The target was mycothiol-dependent maleylpyruvate isomerase metal-binding domain-containing protein, from Actinomycetota.

Target sequence: MSANTRNYVKAIYGFDAVVQRVEPSRWETPSPCEGWSALDVLAHNIGMCRMIAGIARGISASGAEHPVVLHPQHEWADARDDVLEALDYPEALQVEVGTPWGRLEVDRFVGIVVVDPLLHTFDLAEASGQLVILDEDLASAGYKQLEKAGDMIRGERFGPAVPVASDASVTDKLIAIAGRTAT

Starting minibinder sequence: DFDVLTFLFYLVMFDYAFSKVPKEGKISADEFLDEARRAAEDLKKLLGFADEFMENVNRLIEEYRRKYGILTMDTVLDFLFKVQELAEEAHAKQ

Predicted starting complex, target first:
């Protein structure tokens, strides 16, 4: 298993742990992503998993589908299992496929997208009243990605960077640079 | 860091559109395309692209603005794919 695949799998299991603990009444609760409920955060992550699973199997994609989610835990579990199965195939990682970012080796693409489920783990946790500490190595890498992007990422999803103490945890630094407030 | 920055461009624009389309059934072409131009200008600065990149992006924006008053998610994704093609062309010339 490549380092990029291990990192993605780790991020997916982190998100999965939060999904497993969402109380049913919390799916309509607002998240830190402006305009997204917990259910919208989940729908995004399901769509991303399905796109990545297809790409890992050599199916070119120009974007992720936007699912309507009726059975959150069940539909998440199916998407999670689909992408994990697709990434367990070692020779697919070196195949080039069409992605929204051009033709890339699957392994390269997987490494680039790790920050997405990592950040959305926080968003779902906040919406559902859970506390989360993100993996320190993944959070550090995500922070460096967002730091390099500067003002380009700012908007409704990545609002202005939030001030954070210089000795804050890597999790808090990532959340703050992503324009979210830790509670 | 061409792949990372173009991914973040896509993520920002996709998430912007996704927040509008699922709940409203549509997004204003003017709103989306204005945000895309701003983000593309920042992408150009971060990657050091020549001015031709924004000339091409602006032509694409005007094409979509003339064709559409309202975008669907499919049209948004088609637009973002074409911006990625322009970014790849600009990167190849460096």
């Amino acid at each position: 298993m490549s380092a990029n695949t291990r990192n993605y799998v780790k991020a997916i299991y982190g998100f999965d742990a939060v999904v497993q603990r969402v109380e049913p009444s919390r799916w309509e609760t607002p998240s830190p992503c402006e305009g997204w409920s917990a259910l919208d955060v989940l729908a995004h992550n399901i769509g991303m998993c399905r796109m990545i699973a297809g790409i890992a199997r050599g199916i070119s994609a120009s974007g992720a589908e936007h699912p309507v989610v009726l059975h959150p835990q069940h539909e998440w579990a199916d998407a999670r299992d689909d992408v994990l199965e697709a990434l367990d195939y070692p020779e697919a990682l070196q195949v080039e496929v069409g992605t929204p970012w051009g033709r890339l080796e699957v392994d390269r693409f997987v490494g680039i997208v790790v920050v997405d489920p990592l950040l959305h783990t926080f968003d779902l946790a906040e919406a559902s009243g859970q506390l989360v500490i993100l993996d320190e190595d993944l959070a550090s890498a995500g922070y460096k990605q967002l730091e390099k992007a500067g003002d380009m990422i700012r908007g409704e999803r990545f609002g202005p960077a939030v001030p954070v103490a210089s000795d804050a945890s890597v999790t808090d630094k990532l959340i703050a640079i992503a324009g979210r407030t830790a509670t | 860091d061409f792949d990372v920055l173009t991914f973040l461009f896509y993520l920002v624009m996709f998430d912007y559109a996704f927040s509008k389309v699922p709940k409203e059934g549509k997004i204003s072409a003017d709103e989306f395309l204005d945000e895309a131009r701003r983000a593309a200008e920042d992408l150009k600065k971060l990657l050091g692209f020549a001015d031709e990149f924004m000339e091409n992006v602006n032509r694409l924006i005007e094409e979509y603005r003339r064709k559409y008053g309202i975008l669907t998610m499919d049209t948004v994704l088609d637009f973002l794919f074409k911006v990625q093609e322009l970014a790849e062309e600009a990167h190849a010339k460096q």

All structures and binding effects described here were computed rather than measured.

Step 1 combined L5->E and F18->S in the binder's first helix, and the pair was expected to hurt. L5 had rested against target K148 and A149, and F18 against target W36 and H66. The variant could not be placed reliably on the target, so its contacts were unknown. Making two hydrophobic side chains polar probably removed useful packing, though neither mutation could be blamed alone. The starting design remained the incumbent.

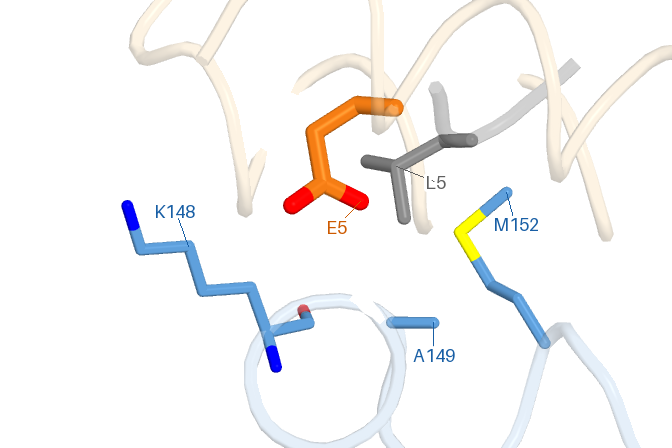
Binder L5->E with target K148, A149 and M152, showing the old side chain in gray, the new one in orange and target residues in blue. Throughout, dashed lines are the polar contacts of just the one model drawn; only those that persist from model to model count as bonds in the text.

Step 2 paired D1->W with P22->R and was expected to help greatly. At the binder's N-terminus, D1 had formed a salt bridge with target K148, whereas the broad tryptophan ring lay against both Q145 and K148. In helix 1, P22 had lacked a steady partner, while arginine reached target D40 and formed a salt bridge. Binder K23 also paired with target E156, although binder T6 and F7 lost their backbone hydrogen bonds to target W101. Either mutation could have driven the gain, and both entered the new incumbent.

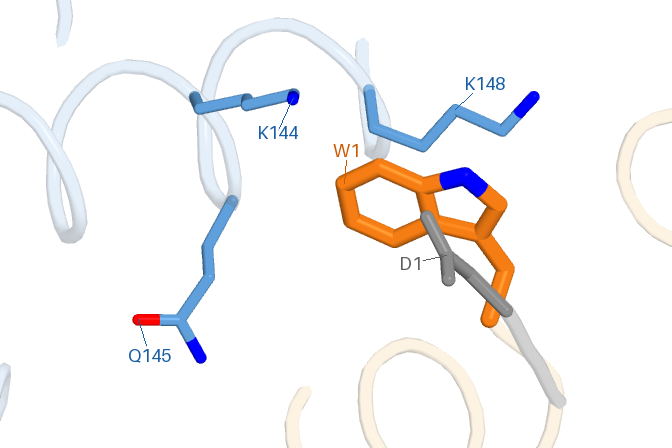
Binder D1->W beside target K144, Q145 and K148.

D42->L, in helix 2, was step 3 and was expected to make little difference. The aspartate had touched target M152, and leucine touched D151 as well. That extra contact brought no evident advantage, so the incumbent kept D42.

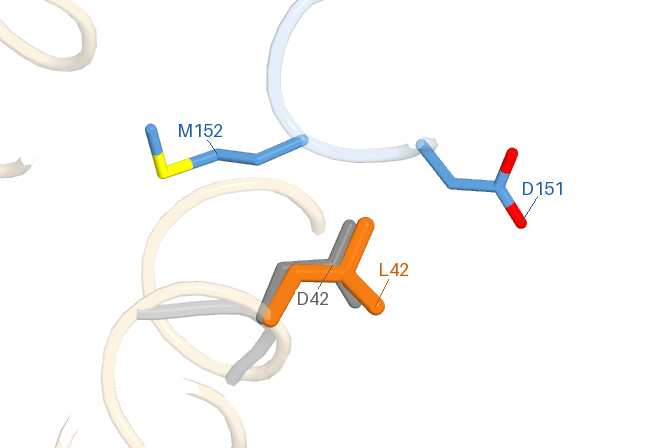
Binder D42->L with target D151 and M152.

In step 4, F7->V in helix 1 was expected to help. Phenylalanine had sat against target W101, I112 and V113; valine kept the first two and exchanged V113 for F109. Nearby, binder L11 gained contacts with target M48 and V113. The smaller side chain may have let the helix settle better on this hydrophobic patch, and V7 was carried forward.

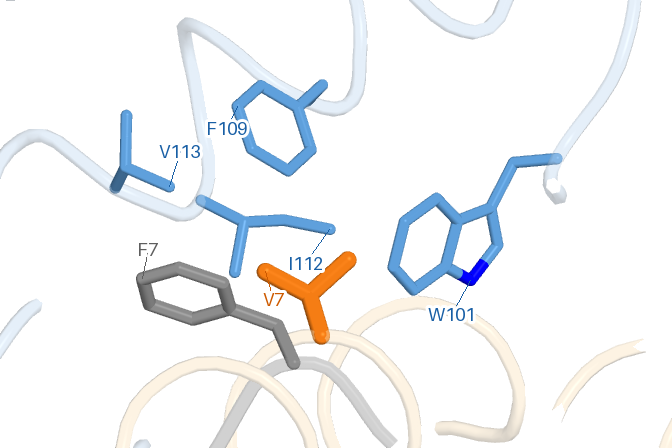
Binder F7->V among target W101, F109, I112 and V113.

Step 5, V4->E, was expected to leave binding about the same. Near the start of helix 1, valine had contacted target I112 and Q145. Glutamate kept I112, left Q145 and formed a salt bridge with target R108, while binder L8 also lost touch with Q145. The new charge pair may merely have offset the lost packing. V4 stayed.

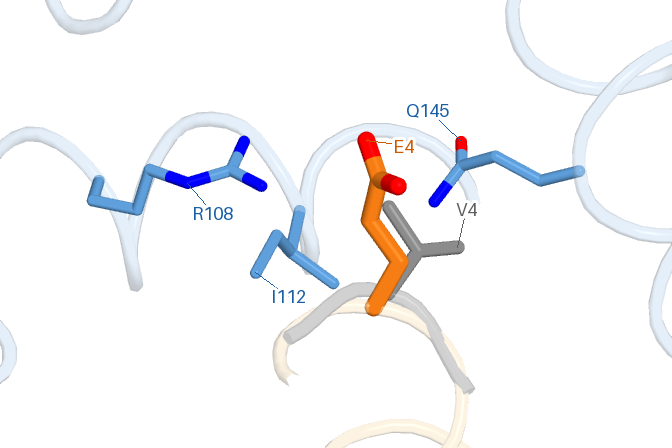
Binder V4->E with target R108, I112 and Q145.

Step 6 tried F9->V in helix 1, which was expected to hurt badly. Both side chains touched target M152, so the local partner did not explain the drop. Farther along, binder K20 lost its salt bridge to target E156, and binder R22 lost its packing against target D40. The ring's bulk may have helped position the helix. The incumbent was unchanged.

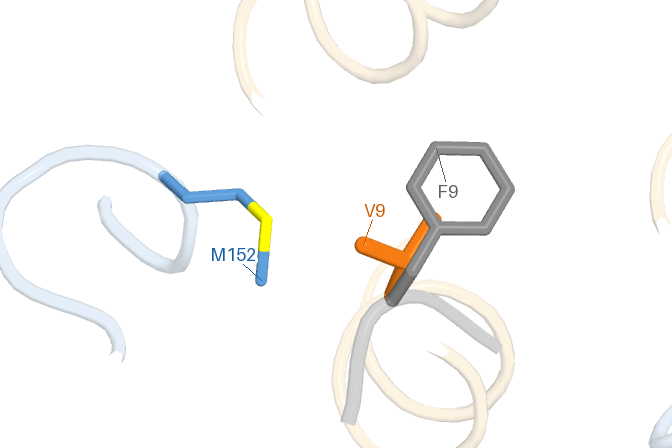
Binder F9->V next to target M152.

R22->K followed in step 7 and was expected to help. Arginine had both packed against target D40 and formed a salt bridge with it, while lysine kept only the bridge. Elsewhere, binder L5 gained target M152, binder F14 and F18 gained target E65, and binder D74 no longer sat close to the like charge of E65. The benefit may have come from these wider adjustments, with the charge pair preserved. The incumbent now carried W1, V7 and K22.

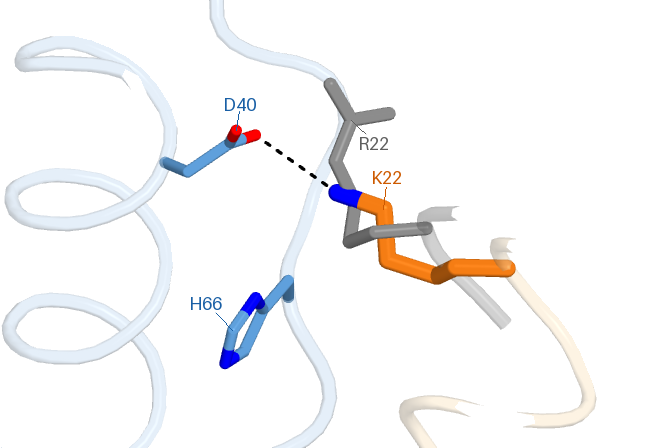
Binder R22->K with target D40 and H66.

Step 8 made two mutations in helix 1, D3->E and F14->Y, which together were expected to hurt severely. Glutamate retained the aspartate's contact with target L104 and its salt bridge to R108. F14 had lain along the target loop at G63, A64 and E65; tyrosine traded E65 for H66 and hydrogen bonded to H66 and the A64 backbone. Meanwhile binder L5 lost target M152, and binder F18 lost target E65. The added hydrogen bonds apparently did not cover the pair's cost, and neither mutation was kept.

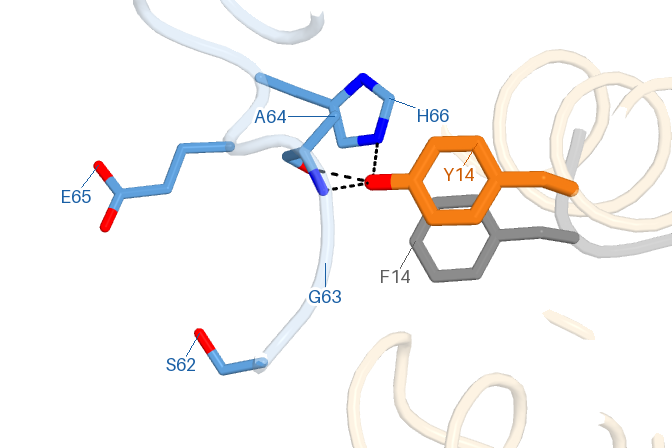
Binder F14->Y along target S62, G63, A64, E65 and H66.

For step 9, W1->D came with K22->R, a combination expected to hurt. Aspartate found no steady partner where tryptophan had covered target Q145 and K148. Arginine kept the salt bridge to target D40, adding packing there and a hydrogen bond to the backbone of target P67. Since step 7 had favored lysine, both mutations may have contributed. The incumbent held.

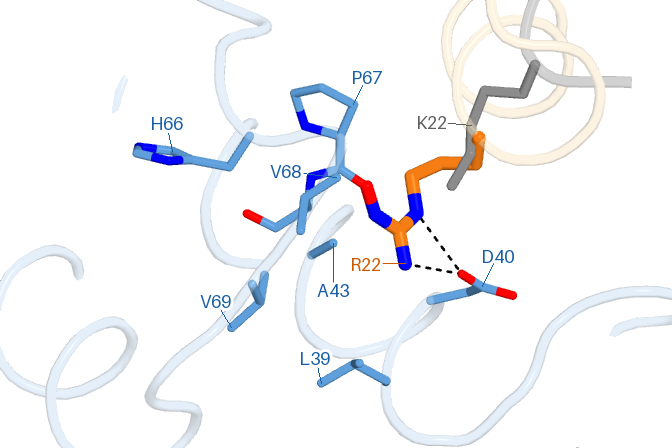
Binder K22->R near target D40, H66 and P67.

Step 10 tested F14->Y alone, and it was expected to hurt. Of the phenylalanine's target partners, G63, A64 and E65, tyrosine retained only G63, and binder L5 again lost target M152. The extra hydroxyl seemed hard to accommodate against this loop, whether or not it found hydrogen bonds. The larger drop in step 8 suggested that D3->E had added its own cost in that pairing. F14 remained.

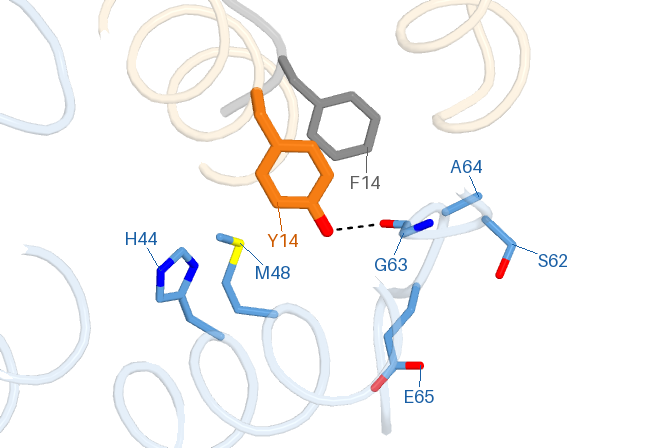
Binder F14->Y with target H44, M48, G63, A64 and E65.

On its own in step 11, W1->D was expected to hurt. The packing against target Q145 and K148 disappeared, and aspartate did not recover the salt bridge it had made in the starting design. Binder L5 also lost target K148 and M152. This isolated a contribution from tryptophan, which plausibly held the end of the binder against the target helix. W1 was retained.

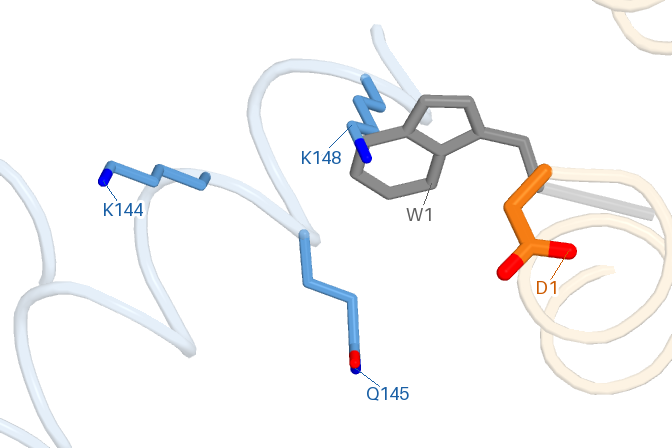
Binder W1->D beside target K144, Q145 and K148.

Step 12 introduced D3->F and K23->H at opposite ends of helix 1 and was expected to hurt considerably. Phenylalanine touched target R108 but could not replace the aspartate's salt bridge to it. Histidine contacted target G35, giving up the lysine's bridge to target E156. Binder F14 also lost target G63 and E65. Removing the complementary charges was a likely cause, though each mutation's share was unknown, and both were dropped.

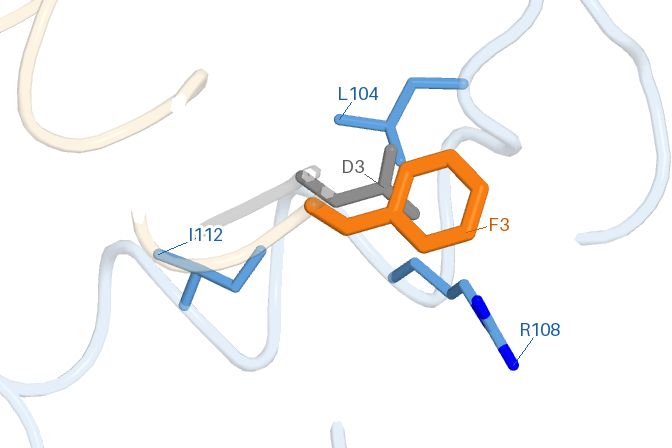
Binder D3->F with target L104, R108 and I112.

With F18->Y in step 13, no appreciable change was expected. Either ring, projecting from helix 1, lay against target E65 and H66, and tyrosine added a hydrogen bond to the H66 backbone. That bond may only have repaid the cost of taking the hydroxyl out of water. The incumbent kept F18.

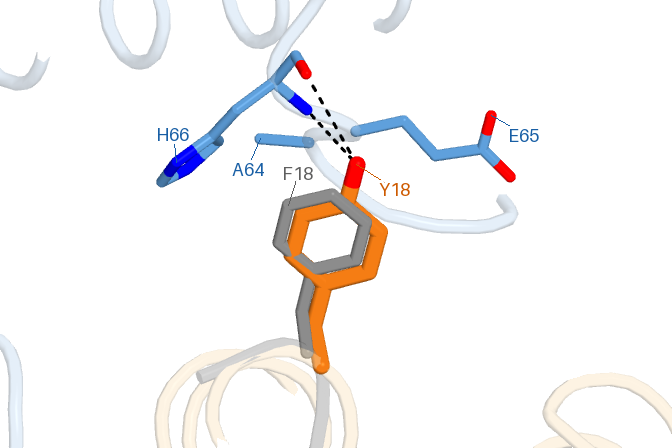
Binder F18->Y alongside target A64, E65 and H66.

Step 14 was L5->I, a mutation expected to hurt. Isoleucine met the same target residues as leucine, K148, A149 and M152, so the contacts offered no explanation. Branching closer to the backbone might have suited the helix or the local fit less well. L5 stayed.

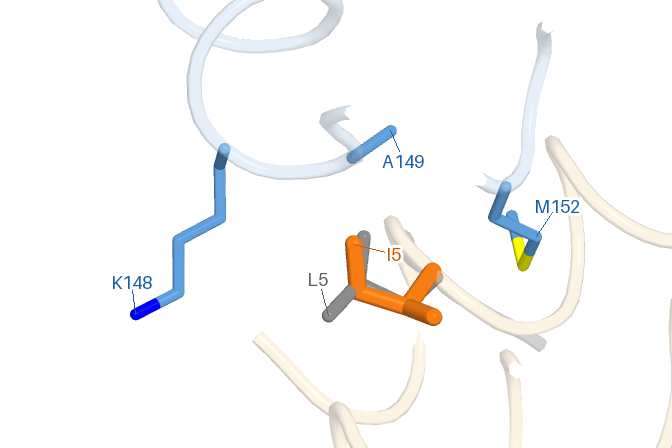
Binder L5->I with target K148, A149 and M152.

In step 15, F9->A was expected to hurt a great deal. Alanine still touched target M152, but binder V12 lost target F158, and binder R38 lost its hydrogen bond to the M152 backbone. Together with the valine result, this suggested that the large ring supported the surrounding interface in a way small side chains could not. The mutation was not kept.

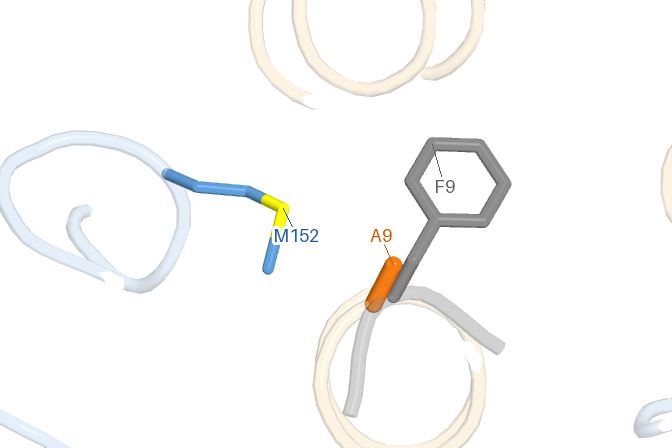
Binder F9->A next to target M152.

The best design overall was the incumbent from step 7, which differed from the start by D1->W, F7->V and P22->K. Together these were expected to help greatly, and the interface was modelled with confidence.

Final sequence: WFDVLTVLFYLVMFDYAFSKVKKEGKISADEFLDEARRAAEDLKKLLGFADEFMENVNRLIEEYRRKYGILTMDTVLDFLFKVQELAEEAHAKQ

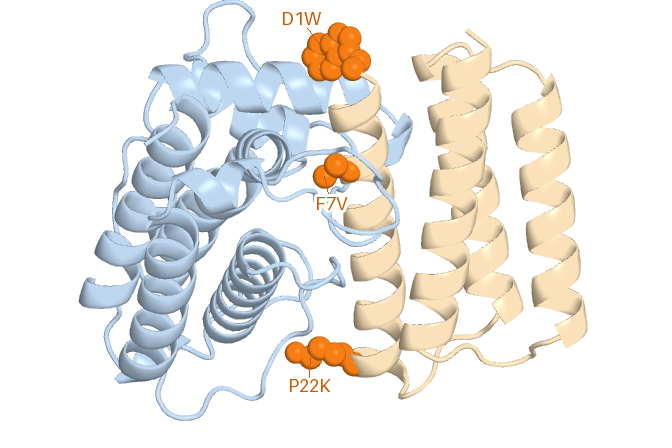
The whole final complex, with the target in pale blue, the binder in pale orange and the side chains that differ from the start as orange spheres.

Against this target, the predictions favored an interface carried mainly by the binder's first helix, with hydrophobic side chains of particular shapes. Binder W1, L5 and F9 suited the target surface from Q145 to M152, supported by R38, D42, L43 and L46 in helix 2. A compact valine at binder position 7 suited target W101, F109 and I112. Along the target loop from G63 to H66, phenylalanine was preferred at binder position 14, while position 18 accepted phenylalanine or tyrosine. The favored design also matched charges at both ends of the helix: binder D3 with target R108, and binder K22 and K23 with target D40 and E156, respectively, with lysine preferred to arginine at 22.

The predictions argued against small residues at binder position 9, aspartate at 1, isoleucine at 5 and tyrosine at 14. They also disfavored making positions 5 and 18 polar together, or removing the charges at 3 and 23 together. An added hydrogen bond or salt bridge did not reliably improve predicted binding, particularly when existing packing was lost.